Fitting a nanobody to a charged helix and its neighbouring loop

How do you hold on to a surface that is mostly charged? Our target is a bacterial DUF72 domain-containing protein, and the site is built around a helix rich in glutamate, lysine and arginine, with a tyrosine among them and a short hydrophobic loop nearby. A binder has to cover the nonpolar patches without stranding charges away from water. All the structures and outcomes here come from computation, and none has been measured.

The target sequence is: MIYVGTSGFSYQDWKGHFYPEDIKNSEMLEYYSRHFNIVEVNYTYYALPSVRTISSLVRKSDGRVRFSLKAHRDITHSGSIPEGIFNDYIKGIEPITERGLLDAILVQFPWSFKYKSESLDVLRTIKEGFGELPVAVEFRNSSWDSDETANLLRELDLAYCIVDEPDIKGLMPLRLWVTSDFAYFRFHGRNKEKWYNHREAWERYDYLYTREELEEMAYLIRKTHEKVPKVLVFMNNHPLGKAVENARNMVELLSEEIAR

The starting nanobody is: QVQLVESGGGSVQAGGSLRLSCAASGVASSNYDMGWFRQAPGKQREFVAAIYSSEGKTYYADSVKGRFTITRDNAKNTMYLQMDSLKPEDTAVYYCNAVIEVNYFYFEFYWGQGTQVTVSS

Folding the sequences together gives this model.
């Protein structure tokens, strides 16, 4: 089954594009759940999930939505993983895991996270810390672009996060690695000009994929689906509802393989 | 070494037909997917058609549905693109692509050199 959704859902600038102009923030996930059955939740990067906040997600979606949850920044961006953080995270997400609604934990590293022996130990720690939970890993630094990386991810049963983003020296290029029993795609947009040269972080994701670009990516998504029974696809080009428009386009392109 | 060689490009008038071929060599098995892409001058490459090794399923870009037909001869390791009812908008360099499993957990992309198709009004 192929699941297509967005990275995040709670965007003010989606009013008048996807959401009604007068939608309240508290109503957004329920509205989203009528149109998509999966979402990547990103607030967990900034705040550890709690049973209360995670139960609210399940309630507001009426159990219709499956989740990918972003790992906390102290796991990926701190340089030192706090004692007990995996247990706290896992306990906080129990309302999702107990209902079978978790599809992945997304572990996204910064560009400064480079291929070296200490980084390999971090990957092993993360795999051990999340245990049997499905984990996908996203690299930004091109030092990870090698067969050794793919071999390690397969050995650890970590899904490689396949990323579409601008072709810039030093960034991880598009690689079709299938290192687990599921595949994970993220679409950041191809806004090369704003990737580093922006006033606000959201500007780098301000990109609307063309139909032709999505047809090319659908070719690759279908290829991974031949090897694994589950493929997760998230549009992260969120400005002005572009992620929703492109997610709908991709659902149409993949209509024979899409999960309902 | 995997090599993809396109042939059959050329010039035709609108409404005409062409048949492209892509011969694959250096491949250990027939269990790989193939596709056609095209690039017009000043535009980005775009998907045209694909044929998958699993059950021979085919997919087409909306712009070519009903006019183009992709087929494959596994005995010859050759893919074909029959292009009918050609339009000036179909003018591009056409590239063959193959997606080949290198080992259990990753795939390599191979591209041909391209063959020019020119459709005059």

Residues are numbered sequentially along each chain, not by an antibody scheme. At the start, the binder's framework and CDR2 lie against the target helix carrying Tyr219, Arg222 and Lys223. CDR3 touches that helix too, and extends over the target's loop from Leu176 to Val178 toward another helix bearing Arg154.

We begin by changing the binder's Asp33 to Ile in CDR1 and Phe105 to Asn in CDR3. This variant is predicted to bind worse than the start. Asp33 forms a salt bridge with the target's Lys223, which isoleucine cannot do. Phe105 rests against the target's Arg154 and Thr179, and its backbone hydrogen-bonds to that of Val178. The model cannot place the variant reliably, and we cannot say which substitution is responsible.

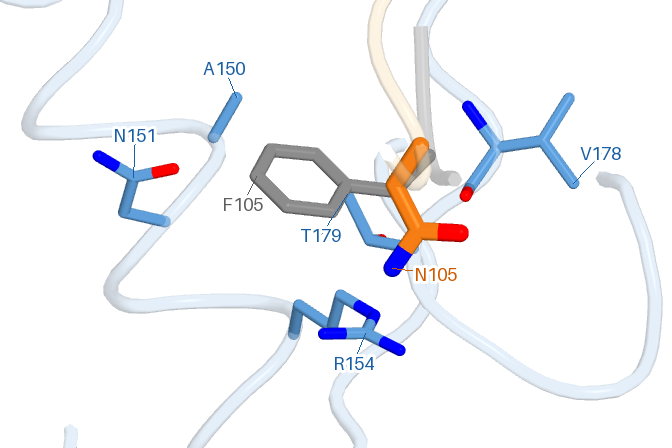
Phe105 to Asn, laid onto the earlier pose near the target's Arg154, Val178 and Thr179, with the old side chain gray, the new one orange and target residues blue. These views use one predicted model apiece and draw its polar contacts as dashes; the description keeps to bonds found in a majority of the models.

Next we pair Tyr59 to Trp, in CDR2, with Phe105 to Leu. The result is inferior by the score, again without a dependable structure. Tyr59 lies against the target's Arg222 and hydrogen-bonds to Glu257, and a larger indole without the hydroxyl may not reproduce that arrangement. Leucine keeps position 105 hydrophobic, but its effect is tangled with the other change, so we keep the starting design.

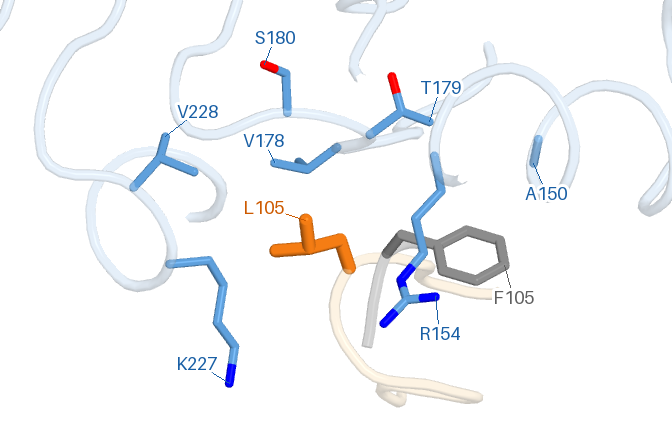
Phe105 to Leu, with the target's Arg154, Val178 and Thr179 among the residues drawn.

Now take Tyr52 to Phe in CDR2 together with Tyr104 to Arg in CDR3. This is a better predicted binder and becomes the best design so far. Position 52 gives up a hydrogen bond to the backbone of the target's Tyr219, but its ring still touches Tyr219, Arg222 and Glu226 and now meets Lys223 too. These long charged side chains have hydrocarbon stems on which a ring can lie. At 104, packing against the target's Arg154 gives way to a close approach of like charges, which hardly explains a gain. Both substitutions carry forward, with the credit undivided.

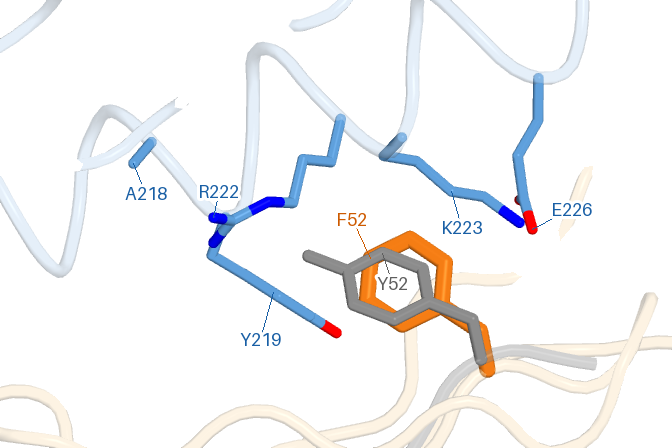
Tyr52 to Phe, among the target's Tyr219, Arg222, Lys223 and Glu226.

On that background, Phe107 to Ser in CDR3 is predicted to be strongly deleterious. The phenylalanine spans two parts of the target, touching Leu176 and Val178 in the loop and Lys223 and Lys227 on the helix, while its backbone hydrogen-bonds to that of Leu176. No trustworthy complex emerges with serine, which is presumably too small and polar to fill this space.

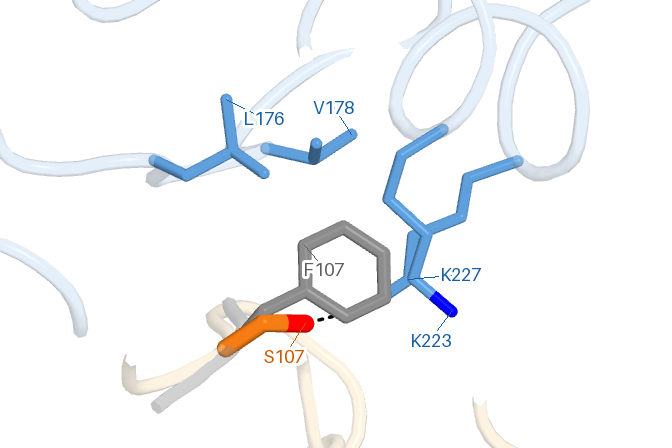
Phe107 to Ser, beside the target's Leu176, Val178, Lys223 and Lys227.

The following variant combines Ala50 to Asn in CDR2 with Phe107 to Asp. It is predicted to bind far worse, and its position on the target is uncertain. Aspartate might seem a natural partner for the target's lysines, but like serine it removes the ring, and it would bring a charge up to Leu176 and Val178. Asparagine may also crowd the target's Tyr219, which Ala50 touches. Losing the ring could be enough, though the pair does not separate the effects.

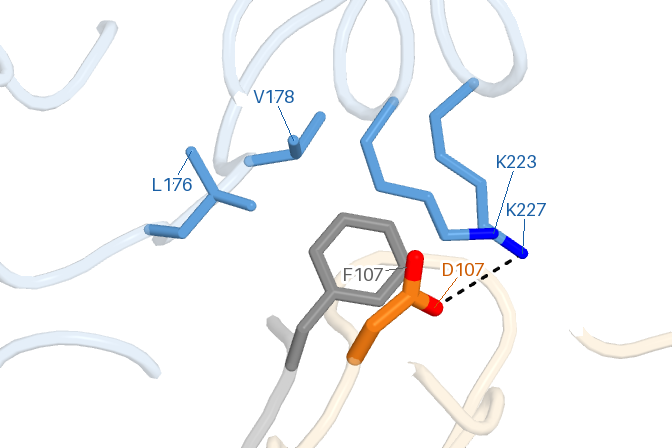
Phe107 to Asp, with the target's Leu176, Val178, Lys223 and Lys227.

Asn97 to Leu, on its own in CDR3, gives a much poorer predicted binder. Asn97 hydrogen-bonds to the target's Tyr219, and leucine is similar in size but has no polar group to offer. With no reliable geometry to inspect, the likely reading is that this tyrosine needs a polar partner here.

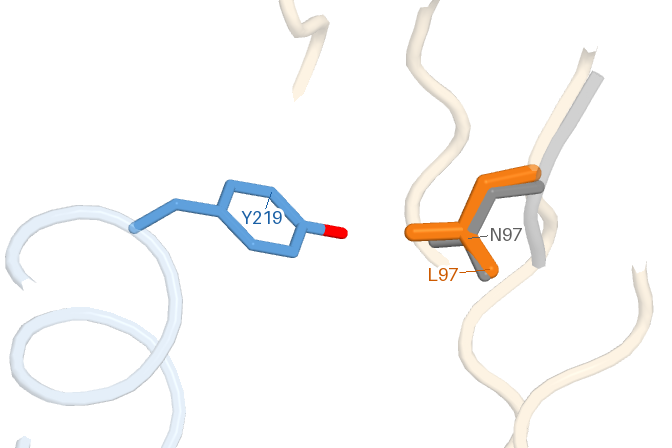
Asn97 to Leu, next to the target's Tyr219.

Changing Asn97 to Val along with Phe109 to Leu, also in CDR3, is far inferior by the score and leaves the binding mode unresolved. Valine likewise forfeits the hydrogen bond to Tyr219, while leucine shrinks a side chain that touches the target's Leu176 and Leu220. The previous variant casts suspicion on position 97, so we learn little about 109.

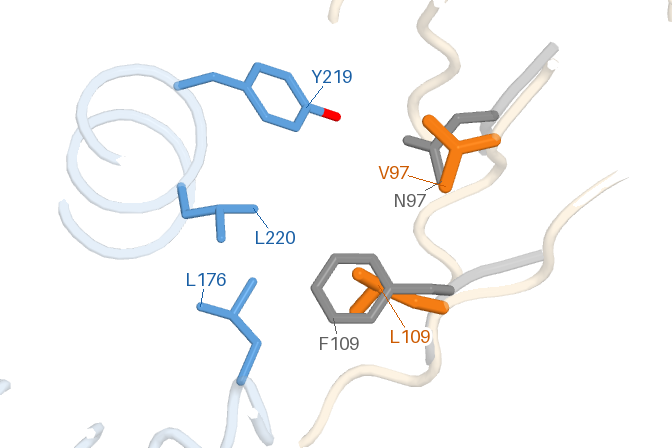
Phe109 to Leu and Asn97 to Val, near the target's Leu176, Tyr219 and Leu220.

Back in CDR2, Phe52 to Asp is predicted to bind much worse, and the model finds no convincing placement. The ring's broad contact with the target's Tyr219, Arg222, Lys223 and Glu226 would be traded for a short carboxylate near Glu226. Nearby positive charges apparently do not compensate. The best design so far is still the one with Phe52 and Arg104.

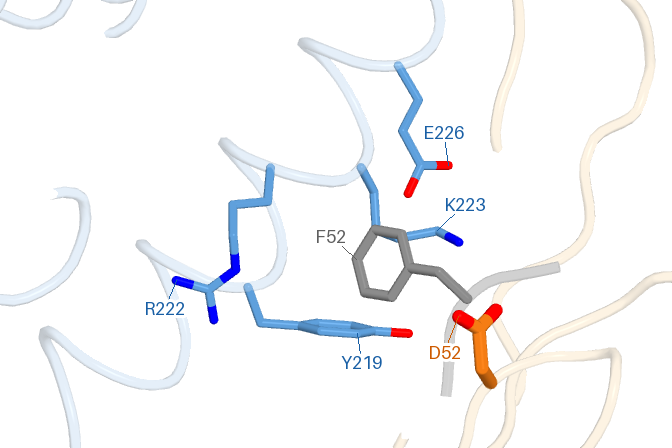
Phe52 to Asp, facing the target's Tyr219, Arg222, Lys223 and Glu226.

Phe105 to Gly is predicted to be beneficial, and we keep it. Side-chain packing on the target's Arg154, Val178 and Thr179 disappears, yet the backbone hydrogen bond to Val178 survives, and the binder's Arg104 gains a backbone hydrogen bond to Arg154. Perhaps glycine's flexibility lets CDR3 settle more comfortably. Asparagine and leucine lack that freedom, although each was tried only alongside another substitution.

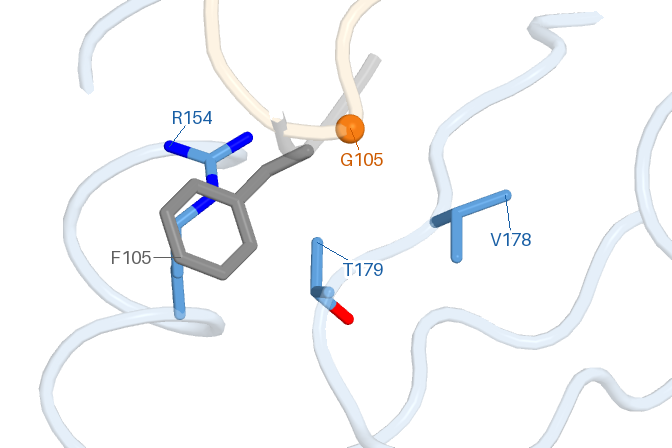
Phe105 to Gly, by the target's Arg154, Val178 and Thr179.

Phe52 to Trp is a far poorer predicted binder than this glycine design, with no credible docking. Tryptophan is aromatic, but its double ring may be too large to lie among the target's Tyr219, Arg222, Lys223 and Glu226. Taken with tyrosine and aspartate, this suggests a place sized for one six-membered ring.

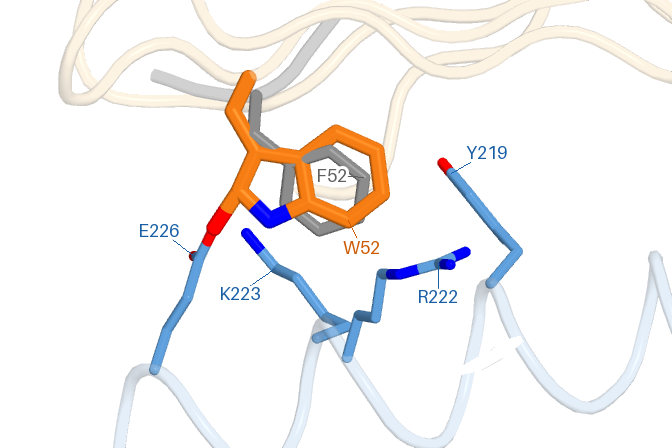
Phe52 to Trp, against the target's Tyr219, Arg222, Lys223 and Glu226.

Phe109 to Gln is superior by the score and joins the best design so far. Where phenylalanine pressed against the target's Leu176 and Leu220, glutamine only grazes Tyr219 and Leu220. Meanwhile the binder's Asn97 picks up packing against Tyr219, and Phe107 regains its backbone hydrogen bond to Leu176. Since glutamine itself contributes so little contact, the gain may come from giving its neighbours room.

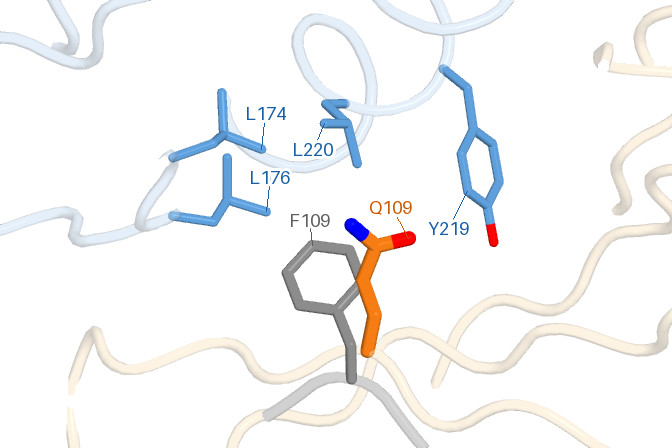
Phe109 to Gln, near the target's Leu176, Tyr219 and Leu220.

Staying in CDR3, Val99 to Leu is predicted to bind better, and it too is retained. Valine touches the target's Tyr219 and Lys223; leucine keeps both and also reaches Leu220. The longer hydrophobic side chain plausibly fills space along the helix that valine left open.

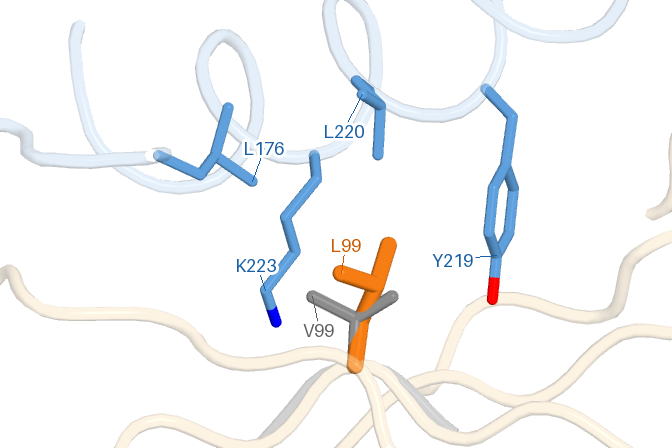
Val99 to Leu, among the target's Leu176, Tyr219, Leu220 and Lys223.

We then try Leu99 to Arg with Tyr106 to Pro, both in CDR3. The combination is predicted to be severely deleterious and yields no dependable pose. Arginine would put a positive charge into a largely nonpolar spot beside the target's Lys223. Tyr106 touches the target's Ala150, Asn151 and Trp177 and hydrogen-bonds to Asn151, whereas proline would lose that reach and constrain the backbone. Either change could account for the drop.

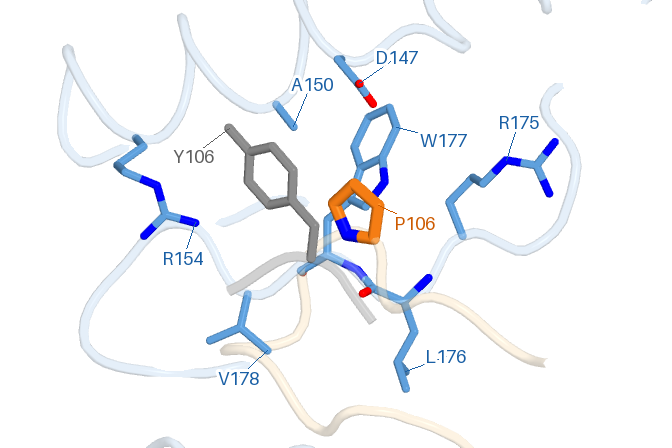
Tyr106 to Pro, laid onto the earlier pose near the target's Asp147, Ala150 and Trp177.

Tyr106 to Ile, with Leu99 left in place, is superior by the score. Isoleucine gives up hydrogen bonding to the target's Asn151, keeps contact with Ala150 and Trp177, and adds Asp147. The binder's Leu99 now also touches the target's Leu176. A compact hydrophobic side chain seems to serve better here than tyrosine's polar reach.

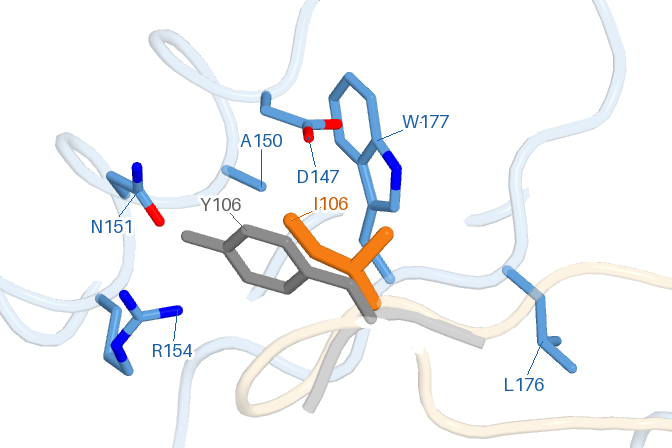
Tyr106 to Ile, with the target's Asp147, Ala150, Asn151 and Trp177.

This last variant is the best overall. It carries Phe52, Leu99, Arg104, Gly105, Ile106 and Gln109, has a confidently modelled interface, and is predicted to bind far better than the start.

Its sequence is: QVQLVESGGGSVQAGGSLRLSCAASGVASSNYDMGWFRQAPGKQREFVAAIFSSEGKTYYADSVKGRFTITRDNAKNTMYLQMDSLKPEDTAVYYCNALIEVNRGIFEQYWGQGTQVTVSS

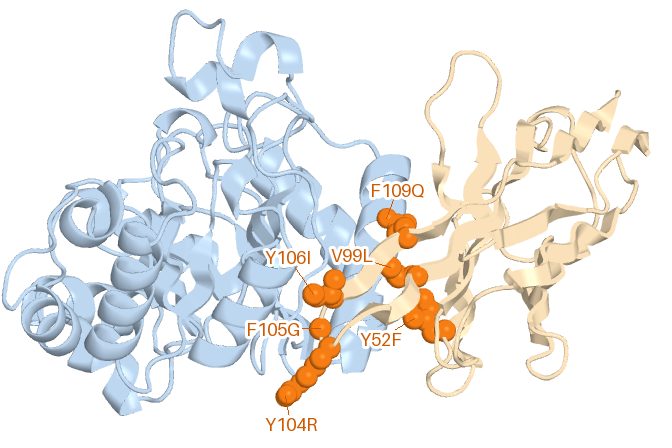
The whole final complex, with the target pale blue, the binder pale orange and the side chains that differ from the start as orange spheres.

So what does this target want? The predictions favor surrounding its Tyr219, with the binder's Phe37, Phe47 and Ala50 packed against it and Asn97 supplying a hydrogen bond. They favor a single aromatic ring at 52, leucine at 99, and phenylalanine at 107 to span helix and loop. Along the loop, they favor backbone hydrogen bonds from binder positions 105 and 107, with glycine at 105, isoleucine at 106 and the lightly engaged glutamine at 109. The binder's Asp33, Asp62 and Glu101 keep salt bridges to the target's Lys223, Arg211 and Lys227, although none was tested alone.

The predictions argue against small polar or acidic residues in place of the rings at 52 and 107, against tryptophan at 52, and against hydrophobic replacements for Asn97. Arginine at 99 and proline at 106 are suspect only as a pair. For all its charge, this site appears to reward well-sized nonpolar side chains and a CDR3 backbone with room to make its own hydrogen bonds.